A binder to this site on the mycobacterial NADP oxidoreductase coenzyme F420-dependent family protein has to meet several kinds of chemistry at once. Exposed methionine, leucine and phenylalanine side chains lie among charged residues and open backbone groups, across helices, strands and loops. Covering the greasy parts means taking water away from their polar neighbours, which then need new partners.

The target sequence is: MLFSVYWPRLPAVLSATGPIAGKIVIDTMNPLRVDEHFQHSHDLEFMARSSTTEKLQRELPDARVVKAFSTMPSQLLDIRLWHDTPTPPPVFLAGDDTAAKAVVATLARDAGFTALDTGHAAAARSIEQLGVLTHQVGKHNFGGEYQNLAPAILRAGPAVAIGAK

The starting binder, a 118-residue nanobody, is: QVQLQESGGGLVQAGGSLRLSCAASAALLRLNIVGWYRQAPGKERAAAAAASSLGSTAAADSVKGRFTISRDNAKNTVYLQMNSLKPEDTAVYYCAASEGNSSEVKYWGQGTQVTVSS

In silico complex, binder last:
Amino acid sequence: MLFSVYWPRLPAVLSATGPIAGKIVIDTMNPLRVDEHFQHSHDLEFMARSSTTEKLQRELPDARVVKAFSTMPSQLLDIRLWHDTPTPPPVFLAGDDTAAKAVVATLARDAGFTALDTGHAAAARSIEQLGVLTHQVGKHNFGGEYQNLAPAILRAGPAVAIGAK
Amino acid sequence: QVQLQESGGGLVQAGGSLRLSCAASAALLRLNIVGWYRQAPGKERAAAAAASSLGSTAAADSVKGRFTISRDNAKNTVYLQMNSLKPEDTAVYYCAASEGNSSEVKYWGQGTQVTVSS
């Protein structure tokens, strides 16, 4: 079925099913493994030394890979769920192509979310650890449910007001 | 939007081999887990094999050693190599995928018929 409710333009504008060279590829993945019972969990050994973004960029050297939209389930990528929330979750971005990140940031903003650049492709490792943290928070605080959880960055008021007098 | 398209089903003699393919229609959503489910006549749909984007794989006990799943991220395609086929492998085979941190299938293909004659 559709993810088109919130971003009907996203698949058509930024990615293609044809040749990938020069095209923006948005990495929404989490670095998961699957066990013999078909249960998945974060692959912590892989995460210690890489990210899905770095791996995908190596596999697709002619693509412009951008990590985005990976820190919340797709059903939470509806800004209407967050309009009464003081700090809606941002879209975190990572990748080596600055122009591609700017395009993906524009799409995130068009969907109503803030976009936060975290740096080069290796910064995706930090973004993926937020997935681990979110699962741990769900496990220890919400009975294993994380359907309504997403990480955010809270920015305090002006630092001058806090540290000055 | 992700759409999954299976191909490679058909009629094969017992002991033979078949290779199923599943192509995703959009590169935007790189799938975390892609798997193959099968539904034999009169039975519930059951997981047969799965692979993550990182190369981790799983297979049901009934197909271990005979079925091998592989993934080609450049083509956004997943393959199921089925060897030493048995009549009990006769089923409709569905490509299935999840995203995010969920093990729940979110995307299904239309299914492809595999028929193994004795």

Numbering runs sequentially along each chain, without an antibody scheme. All structures here are predictions, and every outcome is calculated from the modelled interface rather than measured.

In the starting model, the binder's CDR1 lies along target T28 to L32. CDR2 covers much of target M29 to F38 and reaches D43 and F46, while CDR3 hydrogen-bonds to target H40, S74, H135 and Y146. Each variant makes one swap in the reference, the best design so far, and is compared with it.

L54F, in CDR2, comes out far behind in the prediction. The leucine rests against target P31, D43 and F46. Phenylalanine keeps P31 and F46 and reaches M29, T52 and K55, but the binder shifts, and its E99 in CDR3 loses a hydrogen bond to target S74. The ring probably fits only by moving the whole nanobody, so the starting design remains the reference.

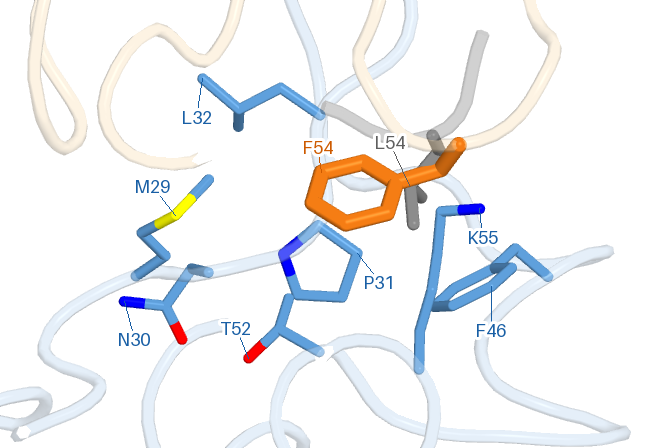
Binder swap L54F, with the old side chain in gray, the new one in orange, and target residues including M29, P31, F46 and K55 in blue. Dashes in these pictures mark polar contacts in a single prediction; only those that persist from model to model count as bonds in the text.

With L29M, in CDR1, predicted binding is essentially unchanged. Leucine leans on target T28, whereas the more flexible methionine finds no lasting partner. That contact seems to be worth little, and the swap is not kept.

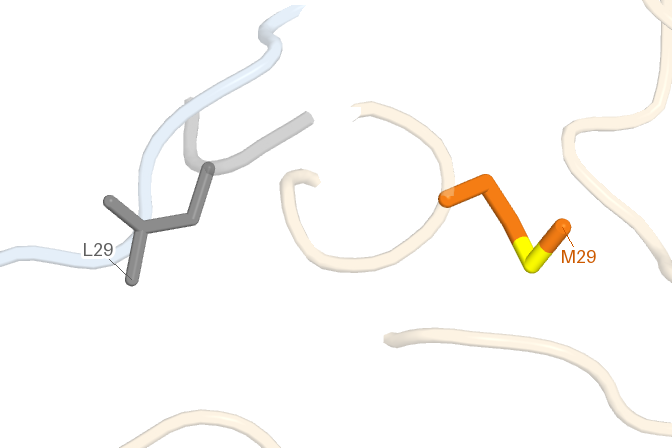
L29M, with the old binder laid onto the new pose and no target residue near enough to draw.

Next door, R30S scores about level with the reference. Arginine lies against target M29; serine meets target V5 instead, in a shifted pose that lacks the bond from binder E99 to target S74. Arginine stays, but the result suggests that losing this bond need not be costly in itself.

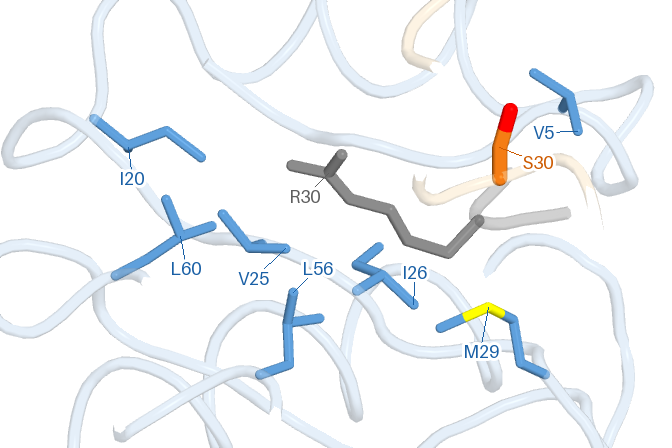
R30S, with target V5, V25, I26, M29 and L56.

L54R lowers predicted affinity. Arginine retains the leucine's partners, forms a salt bridge with target D43, and adds packing and a backbone hydrogen bond to target L32. CDR1 also gains contacts with target V25 and I26, although binder N32 comes off target L32. The contacts alone would suggest a gain. Perhaps partly burying a charge beside target P31 and F46 costs more than the salt bridge repays.

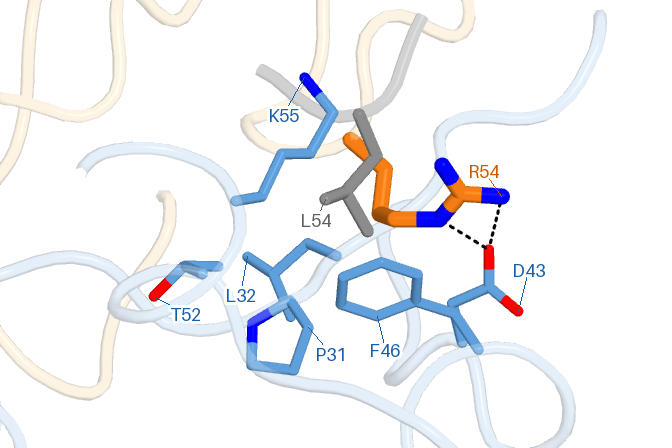
L54R among target P31, L32, D43 and F46.

G100F, in CDR3, makes no appreciable difference to the calculation. Glycine only grazes target N30 and L32, while phenylalanine settles against T71, M72, P73 and Y146. Binder R30 also gains hydrogen bonds to the backbone of target F69 and M72. Why these additions bring no benefit is unclear, and glycine is retained.

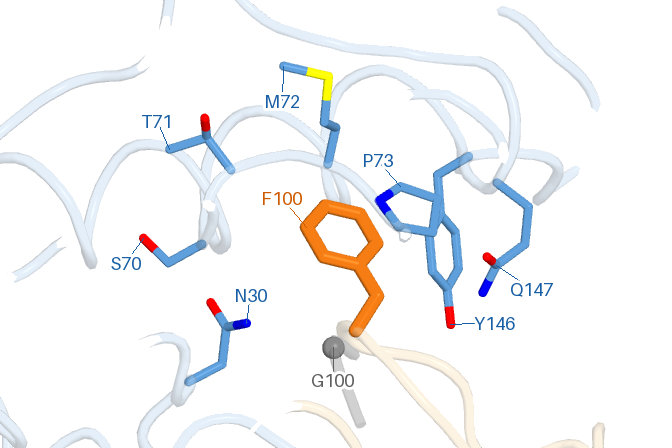
G100F beside target T71, M72, P73 and Y146.

L54Y is strongly disfavored by the calculation. The model cannot place this variant reliably, so there are no trustworthy contacts to compare with leucine's hold on target P31, D43 and F46. Taken with the phenylalanine result, it suggests that an aromatic ring is too bulky or too rigid here.

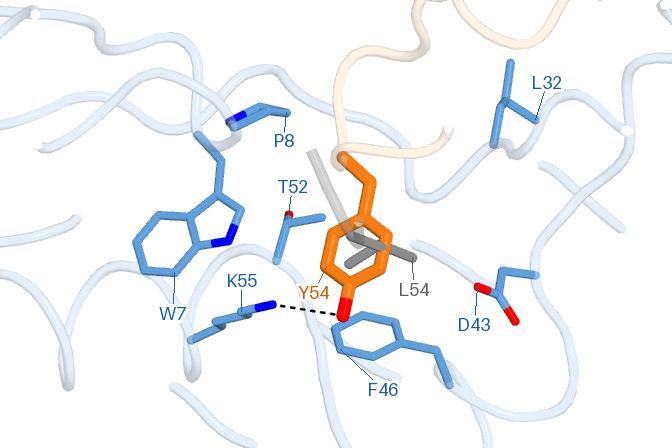
L54Y in an uncertain pose, with target L32, D43, F46 and K55.

N32R, in CDR1, scores far below the reference. Asparagine hydrogen-bonds to the backbone of target N30 and touches L32. Arginine bonds to the backbone of target T28 instead and lies across M29 and L32. The pose moves: binder L29 picks up target L56, but binder L54 leaves target D43, and binder E99 parts from target S74. A short amide probably suits the distance to this loop better than a long, charged side chain.

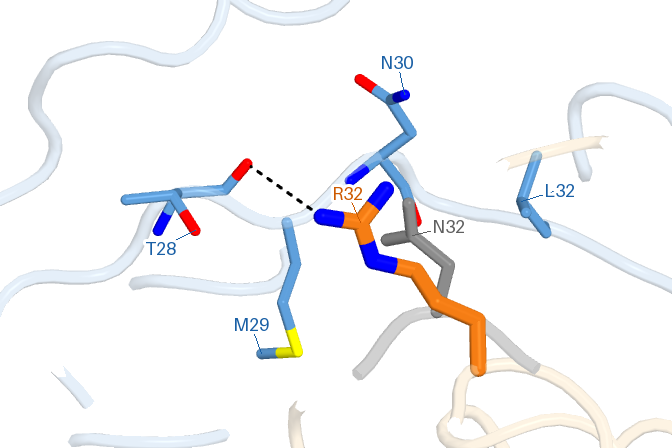
N32R against target T28, M29, N30 and L32.

S53Y, in CDR2, comes out ahead in the prediction. Serine touches only target M29. Tyrosine keeps that contact and extends to the target helix carrying T52, K55 and E59, packing against all of these and hydrogen-bonding to E59 and the backbone of L56. It plausibly works because the ring covers nonpolar surface while the hydroxyl satisfies polar groups beyond it. This variant becomes the reference.

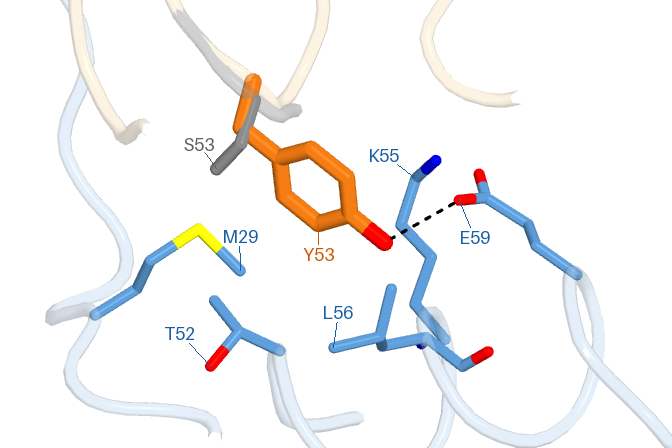
S53Y with target M29, T52, K55, L56 and E59.

N101D, in CDR3, leaves predicted binding about where it was. In the new reference, asparagine rests on target Y146; aspartate only skims N30, L32, H135 and Y146. The added charge finds no evident partner and the weakened contact carries no clear penalty, so asparagine stays.

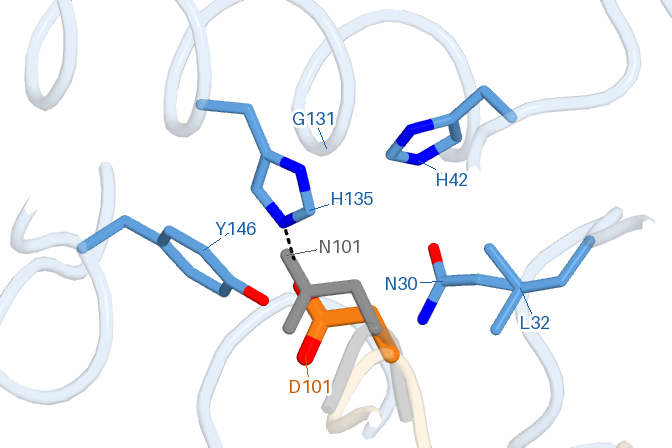
N101D near target N30, L32, H135 and Y146.

With Y53T, predicted affinity falls sharply. Threonine hardly reaches target M29 and K55, and the tyrosine's hydrogen bonds to the helix disappear. As the pose shifts, binder R30 loses target M29 and L56, and binder I33 loses target L32, although binder A50 gains target V34. The tyrosine may therefore help to seat CDR1 as well as making contacts of its own.

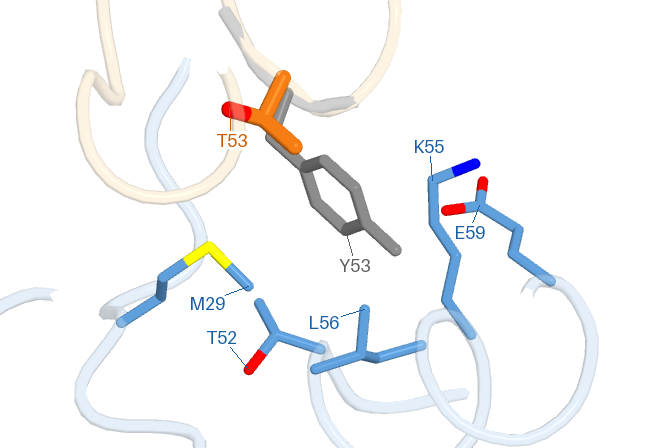
Y53T with target M29, T52, K55, L56 and E59.

G100P is neither favored nor disfavored. Glycine brushes target T28, N30 and L32, and proline remains just as loosely associated with T28 and N30. Since this position accepts both a large aromatic and a constrained backbone without apparent gain or loss, it seems to contribute little. The reference keeps its glycine.

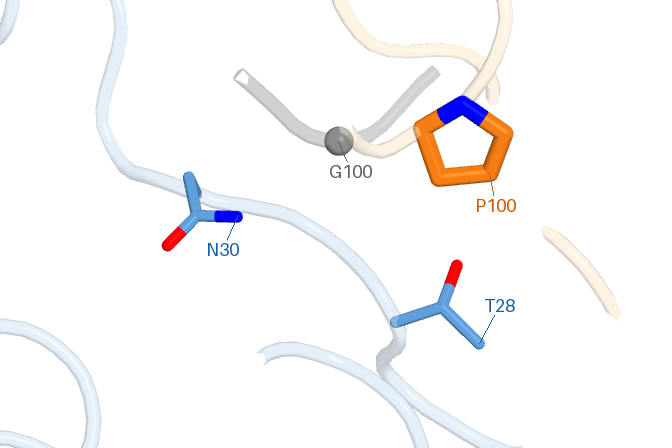
G100P near target T28 and N30.

L54E reduces predicted binding. Leucine in this reference contacts target P31, D43, F46 and K55. Glutamate holds P31 and F46 and hydrogen-bonds to the backbone of target L32, but brings its negative charge close to D43. New contacts from binder A50 to target V34 and binder S103 to target H40 do not make up the difference. Repulsion probably contributes, yet arginine also lost ground here, so the broader inference is that this patch prefers an uncharged side chain of leucine's size.

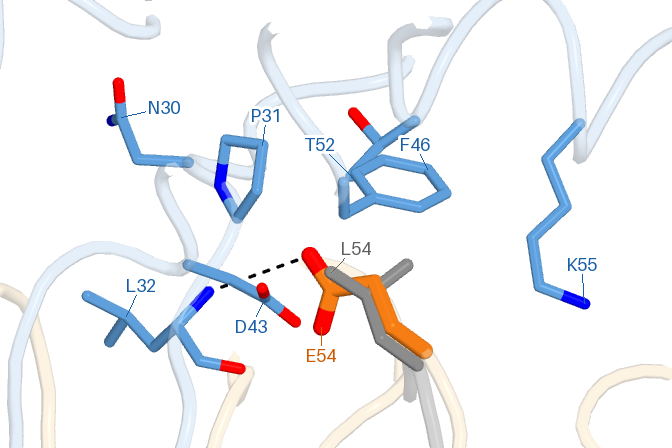
L54E among target P31, L32, D43, F46 and K55.

Y53H scores below the reference. Histidine keeps target M29 but none of the tyrosine's contacts with the helix. Binder R30 again loses target M29 and L56, while binder A50 and S103 gain the same contacts as in the preceding variant. The loss is milder than with threonine, but this smaller ring apparently lacks the reach of tyrosine, which stays.

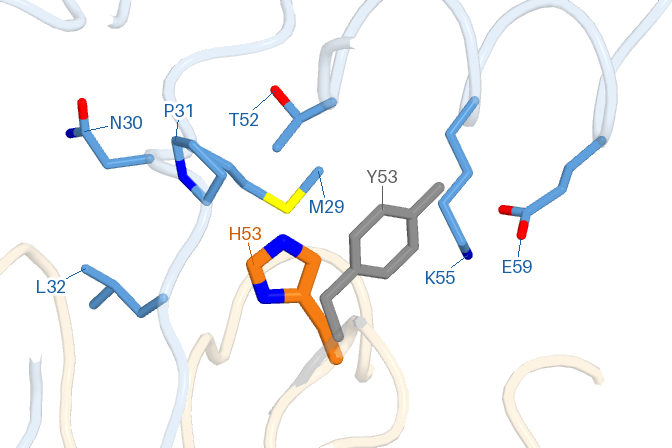
Y53H with target M29, T52, K55 and E59.

S52F, in CDR2, falls far behind in the prediction. Serine sits lightly beside target L32, R33 and V34, and phenylalanine presses on all of them and on H40. The binder shifts, separating its I33 from target L32 and breaking the bond from its E99 to target S74. There seems to be too little room against this strand for a ring without disturbing the rest of the interface.

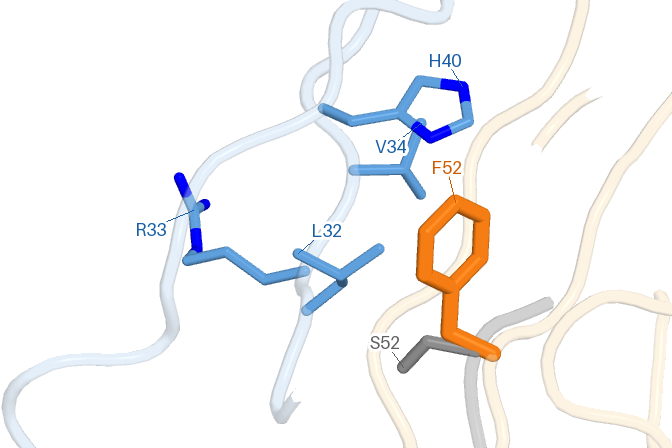
S52F against target L32, R33, V34 and H40.

For Y107F, at the end of CDR3, predicted affinity holds about steady. Neither ring makes a persistent contact with the target in this comparison, which fits the lack of effect from removing the hydroxyl. Tyrosine is retained.

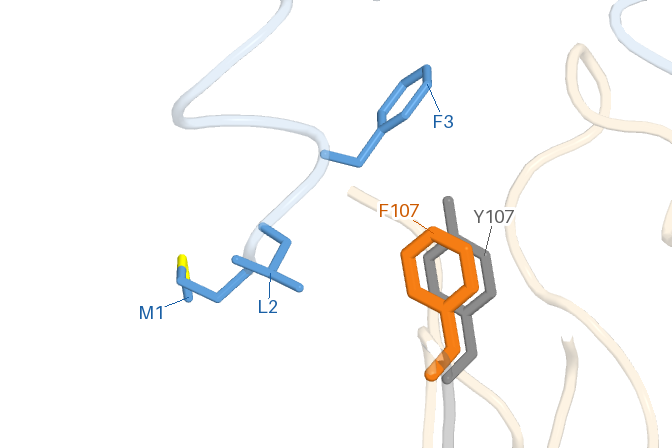
Y107F with target M1, L2 and F3.

With A59F, in CDR2, predicted binding is improved. Alanine and phenylalanine both merely graze target F38, so local contacts do not explain the gain. Elsewhere, hydrogen bonds appear from binder framework residue N73 to target E59 and from binder Y107 to target S74. The effect may be indirect, through a small adjustment in how the nanobody sits. The swap is carried forward.

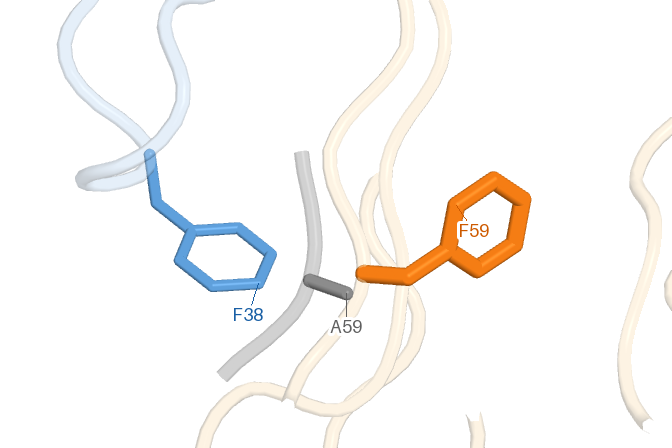
A59F beside target F38.

The best design overall combines S53Y and A59F. It scores far above the starting nanobody, and its interface is predicted with confidence.

Its sequence is: QVQLQESGGGLVQAGGSLRLSCAASAALLRLNIVGWYRQAPGKERAAAAAASYLGSTAFADSVKGRFTISRDNAKNTVYLQMNSLKPEDTAVYYCAASEGNSSEVKYWGQGTQVTVSS

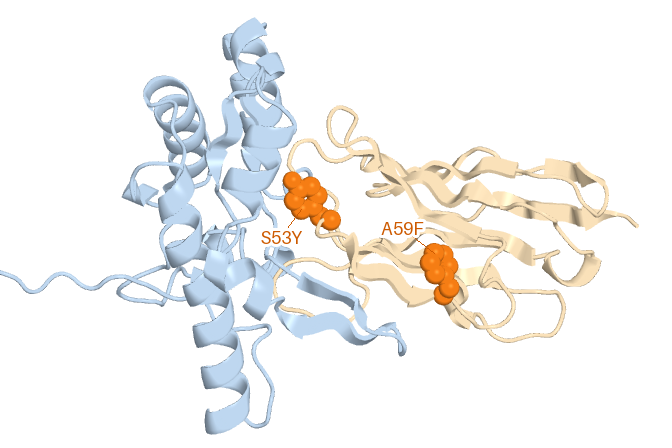
The whole final complex, with the target in pale blue, the binder in pale orange, and binder Y53 and F59 as orange spheres.

Against this target, the predictions favor an interface built around the binder's CDR2. Position 53 does best with tyrosine, which spans from target M29 to the helix bearing K55 and E59 and hydrogen-bonds there; serine, threonine and histidine all fall short. Position 54 does best with leucine against target P31 and F46, with either charge disfavored and the aromatics tried more strongly so. Phenylalanine is favored over alanine at position 59, for reasons that remain uncertain.

Where the binder meets the target backbone around N30 and L32, the calculation prefers the short polar side chains of binder N32 and S52 to the bulky replacements tried. Binder positions 29, 30, 100, 101 and 107 are indifferent to the swaps made, although CDR3 supplies hydrogen bonds to target H40, S74, Q75, Y146 and Q147 in the final model. Above all, the predictions argue against shortening binder Y53 or adding bulk at 32, 52 or 54, where extra local contacts tend to come with losses elsewhere in the interface.